Student: The target is a PAS domain-containing protein from Oryzomonas sp., possibly just one domain of it, and the binder is an 87-residue minibinder.

Target: MNQTHNSLLRSLLDSSPDACLLIENNRFIKCNQAAVAMLSADSKDQVYNTHPSEISPPVQPDGRNSHEKAEELLTQLDTAGSLRFEWMHKRRNGEPFHVDVSLTLLRDGDRNLIYTVWHDIAGL

Starting binder: QIVRVKANGKEVEIDLDPSSVTEDDIKAAFSSKGIKASVRLPSEAVNKNNRFLLLTFPDDPDAFALLQLFKDDDGDPKIRLIFDDDN

Here is the predicted structure of the unmutated complex.
């Protein structure tokens, strides 16, 4: 099997482009269209100014409250600088979906910005 | 390598060398187009093989760009635009 071909094939087999978002003060302030599509939202405005738990089920698969878990992860990021974990979000219609999340802390002077990427791991 | 970034309300093409690019190189590339840019590195605790550069623009404080410096499958240094206001 050709390794270069295999890498290209995996890129083409992703179920959707990765969602890219920015978080400030624990709320989304920017996102790409892939994030809108992944959430089945009508526009970026439906994503902006929401807490990550507001687009998640109330409880994560491990039984933890989504708001508390999200706040803990965002707090851990202050010392870790970056984090990667699985998360369950929900689409606008309530359908849950699994994502592989990366968080990267970006400090811009007195602003603490967080870059996050969601990779949908539910299928091809 | 040509990178297209939205800055000061318009799309600008910046030519950067992925093998040797520095913060000063990026600032100079924008300055040659008449654009002031502030370049910030994220926390240095992040992966050494995968660097992110946050671009902000003093003359357009709502504009952001995030560039990723990485090595492709062949180990060649690359730059890509991850995120700006329109993407």
């Amino acid at each position: 099997m050709n390794q270069t071909h295999n890498s290209l094939l995996r890129s083409l087999l992703d179920s959707s482009p990765d969602a890219c978002l920015l978080i400030e003060n624990n709320r989304f302030i920017k996102c790409n269209q892939a994030a809108v599509a992944m959430l089945s939202a009508d526009s970026k405005d439906q994503v902006y100014n929401t807490h990550p738990s507001e687009i998640s089920p109330p409880v994560q698969p491990d039984g933890r409250n989504s708001h508390e878990k999200a706040e803990e992860l965002l707090t851990q990021l202050d010392t870790a600088g970056s984090l990667r974990f699985e998360w369950m979000h929900k689409r606008r219609n309530g359908e849950p979906f699994h994502v592989d999340v990366s968080l990267t802390l970006l400090r811009d002077g007195d602003r603490n910005l967080i870059y996050t990427v969601w990779h949908d791991i539910a299928g091809l | 390598q040509i990178v297209r970034v939205k800055a000061n309300g318009k799309e600008v093409e910046i030519d950067l060398d992925p093998s040797s690019v520095t913060e000063d190189d990026i600032k100079a590339a924008f300055s040659s187009k008449g654009i002031k840019a502030s370049v910030r590195l994220p926390s240095e605790a992040v992966n050494k093989n995968n660097r992110f550069l946050l671009l902000t623009f003093p003359d357009d404080p709502d504009a952001f760009a995030l560039l990723q410096l990485f090595k492709d499958d062949d180990g060649d240094p690359k730059i890509r635009l991850i995120f700006d206001d329109d993407n």

What is the site like?

Tutor: It is mostly β-sheet, with the target's hydrophobic Leu22, Leu106 and Tyr115 alongside charged Lys30 and Asp108. All structures and binding outcomes here are predicted from models of the complex, not measured.

Student: The first variant combines Asp62Glu and Leu66Tyr. Binder Asp62 grazes target Lys30, while Leu66 packs against target Leu106 and Tyr115. What happens?

Tutor: Predicted affinity decreases, and no reliable pose emerges. Tyrosine may be too bulky there, but either substitution could be responsible. The starting design remains the current lead.

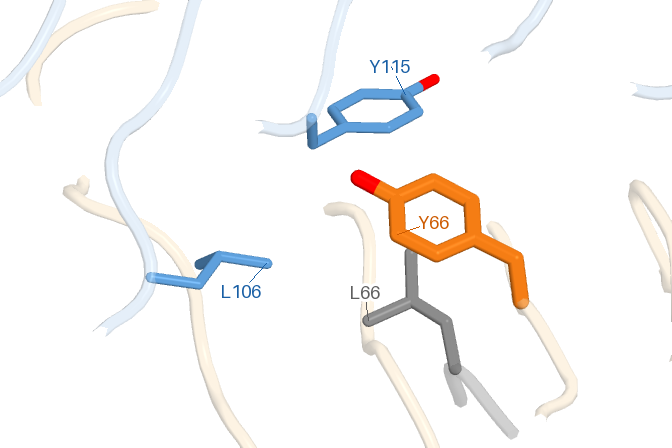
Leu66Tyr near target Leu106 and Tyr115, with the old side chain gray, the new one orange and target residues blue. The close-ups each come from a single predicted structure, whose polar contacts are dashed; the discussion ignores those that don't recur across predictions.

Student: What about Ser43Glu with Glu44Val? Ser43 brushes target Gly81 and Leu105; Glu44 has no steady contact.

Tutor: This is predicted to boost binding greatly and becomes the current lead. Glu43 forms a backbone-to-backbone hydrogen bond with target Arg107, and Val44 lightly touches target residues 104 to 106. Valine favors strands, so it may help align the two backbones, though the substitutions' effects cannot be separated.

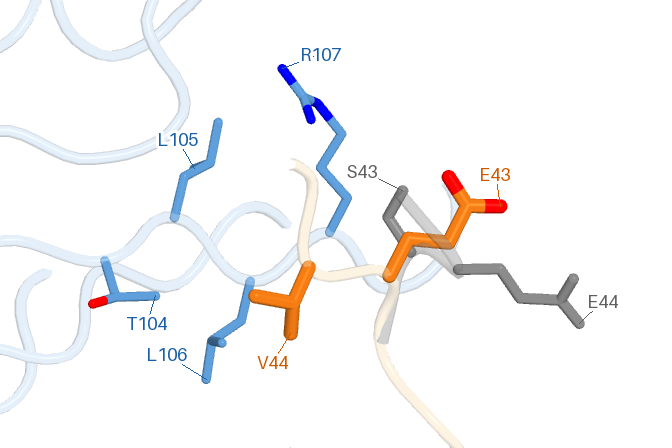
Ser43Glu and Glu44Val beside target Thr104, Leu105, Leu106 and Arg107.

Student: And Arg40Lys with Arg51Leu? Arg40 packs against target Asp108 in a salt bridge; Arg51 has no lasting contact.

Tutor: The pair comes out far behind in the prediction, without a dependable pose. Lysine keeps the charge but may lack the reach and hydrogen-bonding geometry of arginine. Arg51Leu could also contribute.

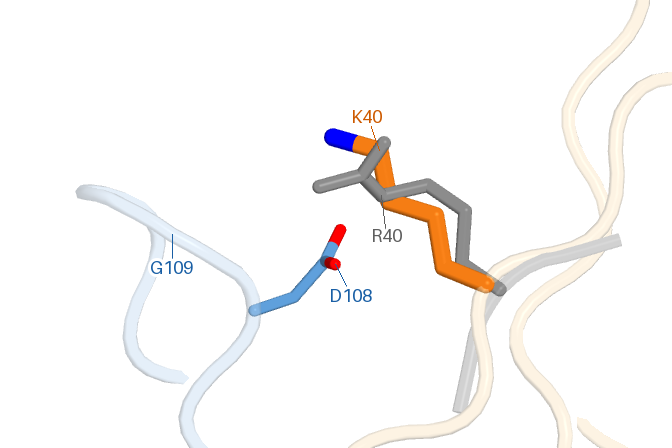
Arg40Lys near target Asp108 and Gly109.

Student: Next come Glu43Trp and Phe64Asp. Glu43 bonds to target Arg107's backbone, and Phe64 rests on target Leu22, Ile29 and Lys30.

Tutor: They are predicted to destabilize the complex severely, leaving its arrangement uncertain. Aspartate puts a charge where a ring covered greasy side chains, which is plausibly costly, and tryptophan may crowd the paired strands.

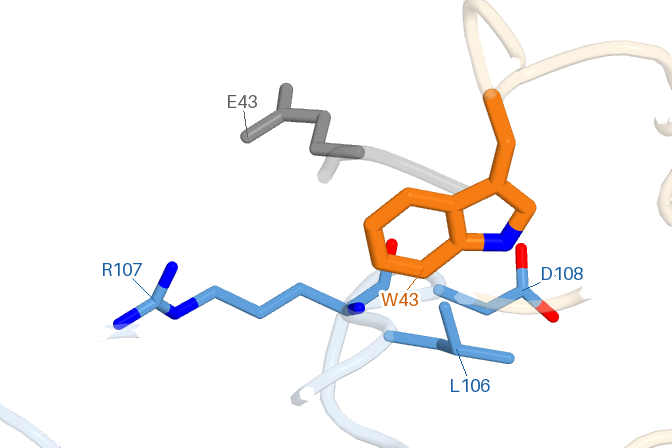
Glu43Trp near target Leu106, Arg107 and Asp108.

Student: What if Arg40Ala accompanies Glu43Arg, changing the partners of target Asp108 and Arg107?

Tutor: Predicted affinity decreases sharply. The binder shifts, and Arg43 bonds to target Leu105's backbone instead. Ala40 still touches target Asp108 but cannot form a salt bridge. That loss, or placing a positive charge beside target Arg107, may explain it.

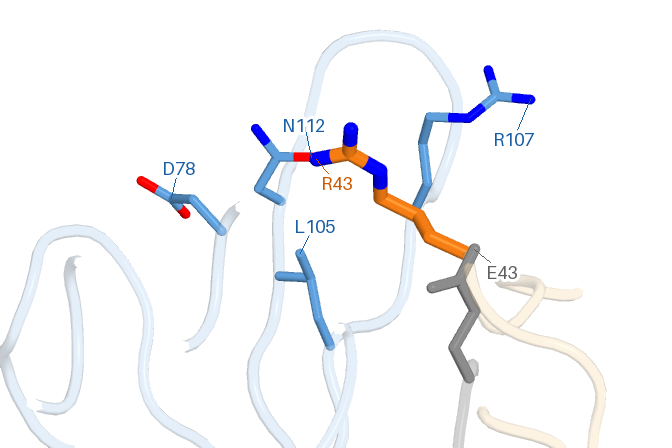
Glu43Arg among target Asp78, Leu105, Arg107 and Asn112.

Student: How about Lys27Glu and Pro42Leu? Helical Lys27 has no steady target contact, and Pro42 sits against target Leu106.

Tutor: The pair is predicted to be tolerated, with essentially no change, so the current lead stays. Leu42 touches both Leu106 and Asp108 on the target, but binder Leu66 loses Leu106, perhaps offsetting the gain.

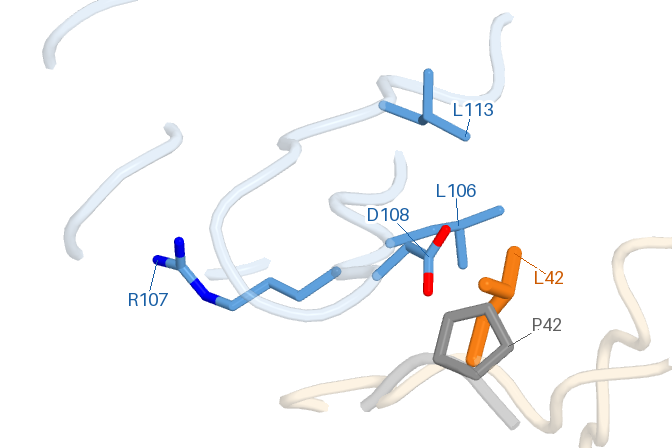
Pro42Leu beside target Leu106, Arg107, Asp108 and Leu113.

Student: And Val44Leu with Val46Thr? Val44 skims target residues 104 to 106, while Val46 packs on target Gly81 and Ser82.

Tutor: This variant comes out behind in the prediction. Leu44 adds no contact, Thr46 only grazes target Ala80 and Gly81, and binder Asp84 loses a backbone hydrogen bond to target Lys30. The more polar threonine may pack less well here.

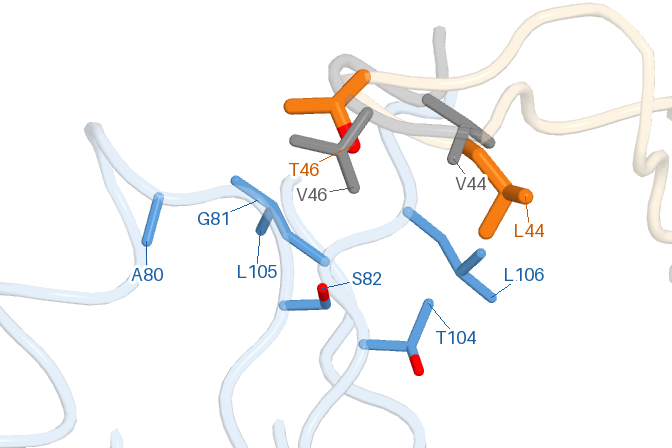
Val46Thr and Val44Leu near target Ala80, Gly81, Ser82 and Thr104 to Leu106.

Student: What about Arg40Val and Leu66Tyr, where the old residues meet target Asp108 and Leu106, respectively?

Tutor: Together they are predicted to be highly damaging, and the binder has no convincing placement. Valine cannot make the salt bridge, and tyrosine may again be too large.

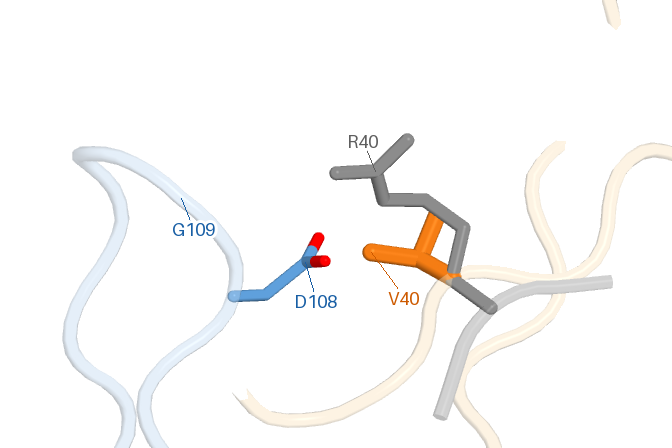
Arg40Val near target Asp108 and Gly109.

Student: Now Phe52Tyr with Asp84Glu. Phe52 packs on target Leu106 and Tyr115, and Asp84 has that backbone bond to target Lys30.

Tutor: Predicted affinity increases, making this the current lead. Tyr52 keeps both contacts, while Glu84 only brushes target Cys31, Asn32 and Lys44. Binder Phe83 gains target Asn32 and Tyr115, so the benefit may come from neighbors settling more closely.

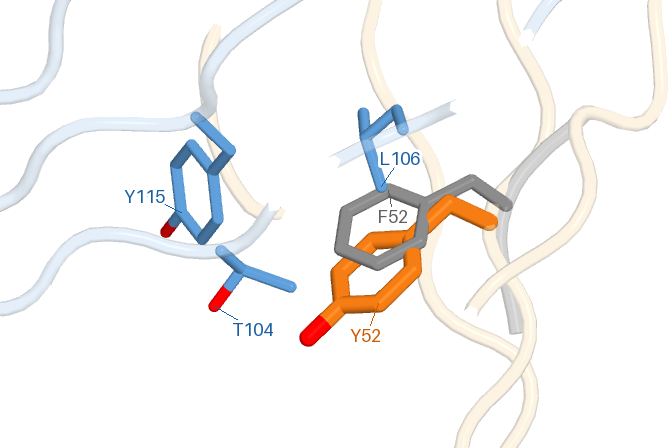
Phe52Tyr beside target Thr104, Leu106 and Tyr115.

Student: Suppose Tyr52Phe comes with Asp85Gly? Tyr52 touches target Leu106 and Tyr115. Asp85 packs near target Lys30, forms a salt bridge with target Lys44, and hydrogen-bonds to target Tyr48 and Cys31's backbone.

Tutor: That is predicted to diminish binding greatly, with no trustworthy pose. Earlier leads carried Phe52, so suspicion falls mainly on glycine, which removes the carboxylate and loosens the backbone.

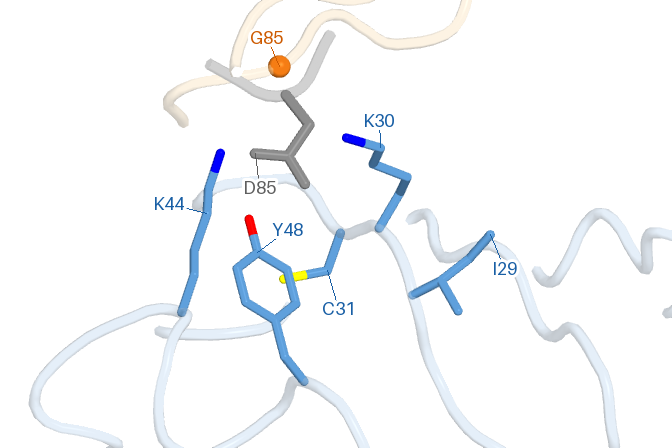
Asp85Gly near target Ile29, Lys30, Cys31, Lys44 and Tyr48.

Student: And Ala45Val with Arg80Lys? Ala45 just reaches target Gly81; Arg80 makes no steady contact.

Tutor: The prediction puts them far behind. Val45 packs on target Gly81, Leu105 and Arg107, and Lys80 still has no partner. The binder shifts, however, and its Leu54 loses target Asp108 while its Asp85 loses the bond to target Cys31. Added bulk may displace better contacts.

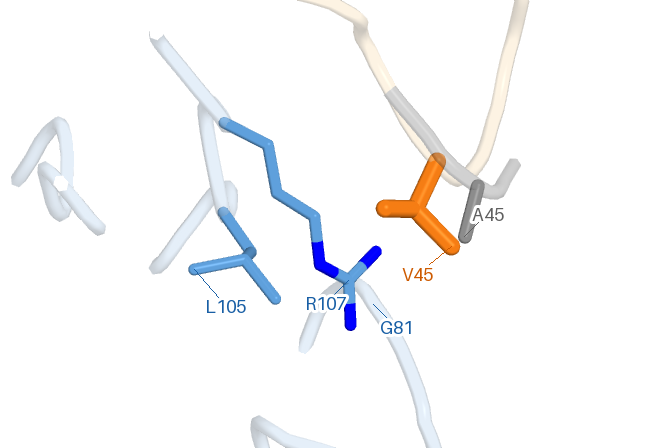
Ala45Val beside target Gly81, Leu105 and Arg107.

Student: What if Ala45Val, near target Gly81, is paired with Tyr52Phe, on target Leu106 and Tyr115?

Tutor: Predicted affinity again decreases steeply. Phe52 keeps both contacts and Val45 gains the same ones as before, while binder Leu54 again loses target Asp108. Valine is the shared suspect, though it never appears alone.

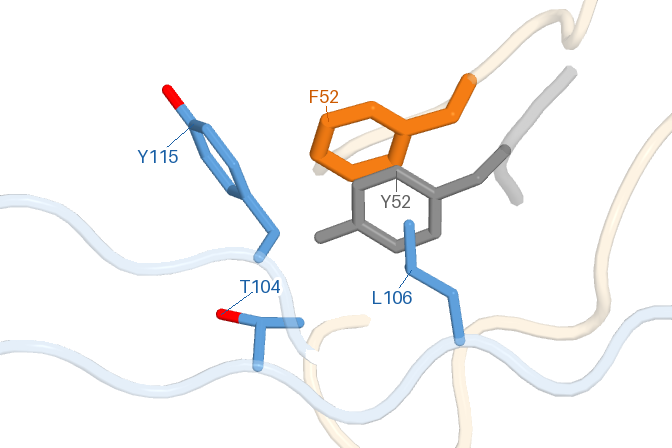
Tyr52Phe beside target Thr104, Leu106 and Tyr115.

Student: How do Val46Ile and Asp85Glu fare? Val46 rests on target Gly81, and Asp85 links target Cys31, Lys44 and Tyr48.

Tutor: They are predicted to destabilize the complex strongly. Ile46 keeps its contact. Glu85 retains target Tyr48, but swaps the Lys44 salt bridge for one with Lys30 and loses the Cys31 bond. Binder Phe83 also loses some packing. One extra methylene may misplace the charge.

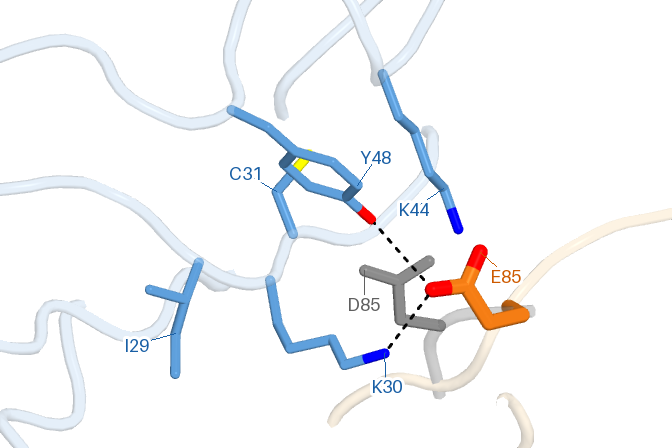
Asp85Glu among target Ile29, Lys30, Cys31, Lys44 and Tyr48.

Student: Then Arg40Met with Asn87Arg? Arg40 pairs with target Asp108, and Asn87 lies against target Tyr48.

Tutor: This comes out far behind in the prediction. In a shifted pose, Met40 packs on target residues 106 to 108 and Leu113, without a salt bridge. Arg87 gains one with target Asp45 but approaches target Lys30's like charge. The extra packing apparently cannot offset these costs.

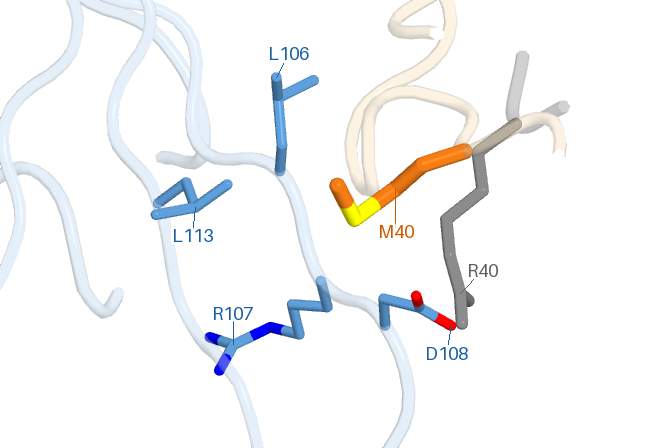
Arg40Met beside target Leu106, Arg107, Asp108 and Leu113.

Student: What about Phe64Asn and Asn87Asp? Phe64 covers target Leu22 and Lys30, and Asn87 touches target Tyr48.

Tutor: A large loss of binding is predicted, and the pose is unresolved. Small, polar asparagine probably cannot replace the ring's packing, although Asn87Asp may share the blame.

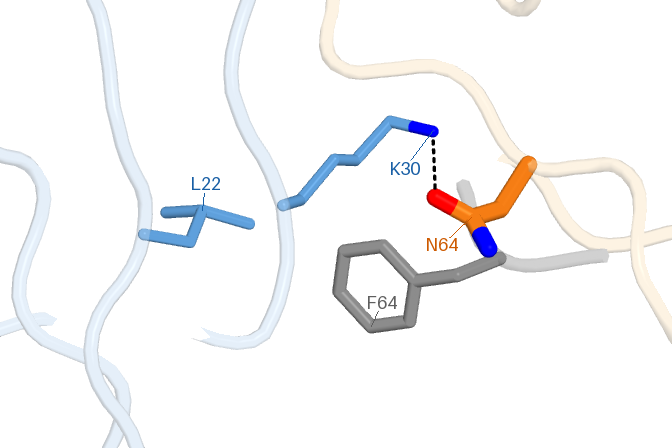
Phe64Asn near target Leu22 and Lys30.

Student: And Phe64Ile with Leu66Tyr? The old residues contact target Leu22 and Lys30, and target Tyr115, respectively.

Tutor: They are predicted to be very damaging, again without a reliable pose. Isoleucine is hydrophobic but lacks a flat face. Since every variant with Tyr66 falls behind, this says little about isoleucine alone.

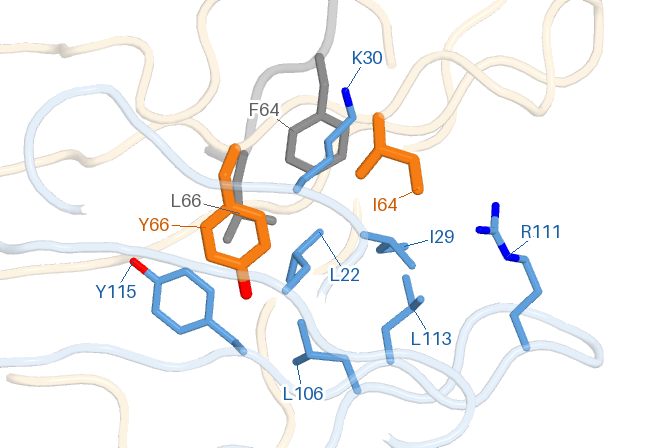
Phe64Ile and Leu66Tyr near target Leu22, Lys30, Leu106 and Tyr115.

Student: Consider Phe83Trp with Glu84Met. Phe83 nestles among target residues 20 to 22, 30 to 32 and Tyr115; Glu84 grazes target Cys31, Asn32 and Lys44.

Tutor: Predicted affinity decreases greatly. The binder moves, Trp83 only brushes target Asn32, and Met84 takes over part of the vacated patch. Binder Asp85 loses contacts too. Tryptophan may simply not fit.

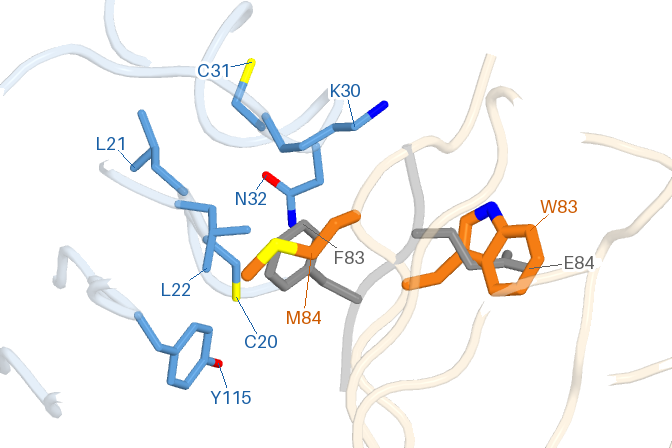
Phe83Trp and Glu84Met near target Cys20 to Leu22, Lys30 to Asn32, and Tyr115.

Student: What of Leu66Arg and Glu84Asp? Leu66 packs on target Tyr115, and Glu84 lightly meets target Cys31, Asn32 and Lys44.

Tutor: The pair is predicted to diminish binding severely, and no credible pose results. Earlier leads carried Asp84, so the likelier cause is a long, charged arginine in a hydrophobic patch.

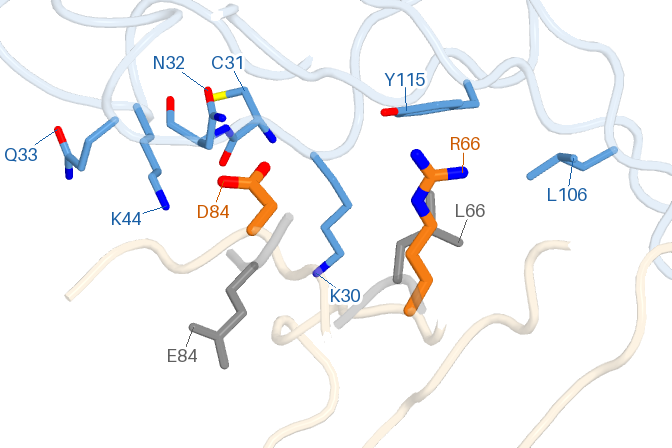
Leu66Arg and Glu84Asp near target Lys30, Asn32, Lys44, Leu106 and Tyr115.

Student: And Ile26Val with Pro42Leu? Helical Ile26 has no steady target contact, while Pro42 now touches target Leu106 and Asp108.

Tutor: This is predicted to be advantageous and becomes the current lead. Leu42 keeps both contacts, and Val26 gains none. Elsewhere, binder Leu66 regains target Leu106, Ile82 makes a backbone hydrogen bond to target Tyr115, and Asp86 reaches target Asn32, though some other packing is lost. Leucine may suit a strand better than proline, but its earlier pairing changed little, and the contacts leave the cause unclear.

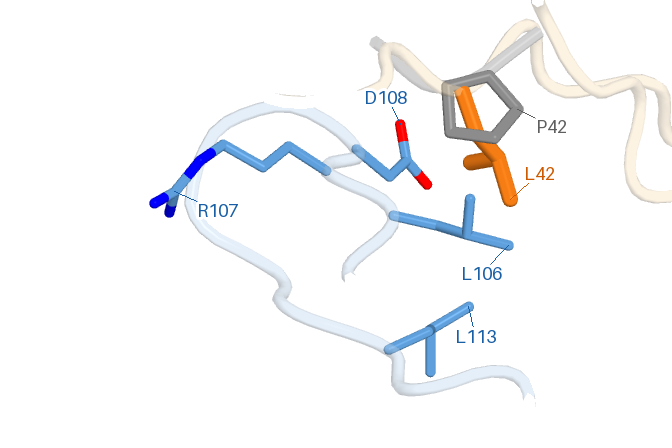
Pro42Leu beside target Leu106, Arg107, Asp108 and Leu113.

Student: Which design is best overall?

Tutor: That one, carrying Ile26Val, Pro42Leu, Ser43Glu, Glu44Val, Phe52Tyr and Asp84Glu. It comes out far ahead of the start in the prediction, with a confidently modeled interface.

Final binder: QIVRVKANGKEVEIDLDPSSVTEDDVKAAFSSKGIKASVRLLEVAVNKNNRYLLLTFPDDPDAFALLQLFKDDDGDPKIRLIFEDDN

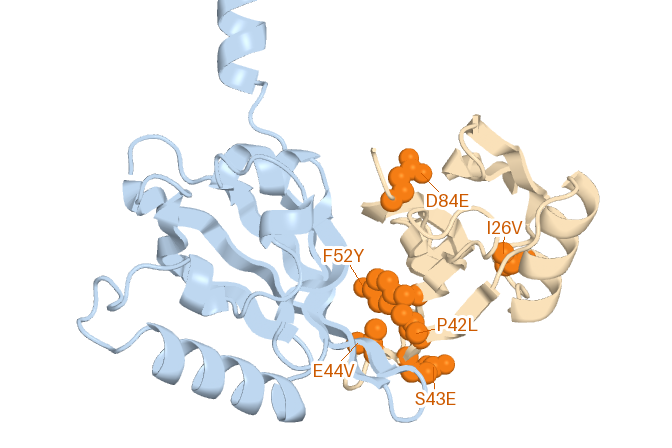
The whole final complex, with the target pale blue, the binder pale orange and side chains that differ from the start as orange spheres.

Student: So what does this target want from a binder?

Tutor: The predictions favor a hydrophobic center with well-placed charges around it. Binder Leu42, Tyr52 and Leu66 cover target Leu106, while Leu66 and Ile82 meet target Tyr115. Phenylalanine suits position 83, spanning target residues 20 to 22 and 30 to 32, and position 64, against target Lys30. Binder Glu43 pairs its backbone with target Arg107, and Val46 rests on target Gly81. At the edges, the models favor arginine at 40 for target Asp108 and aspartates at 85 and 86 for target Lys44.

Because the substitutions come in pairs, individual blame is tentative. Still, the predictions argue against replacing Arg40 or Asp85, even with the same charge, against polar residues at 64, and against extra bulk at 45, 66 or 83.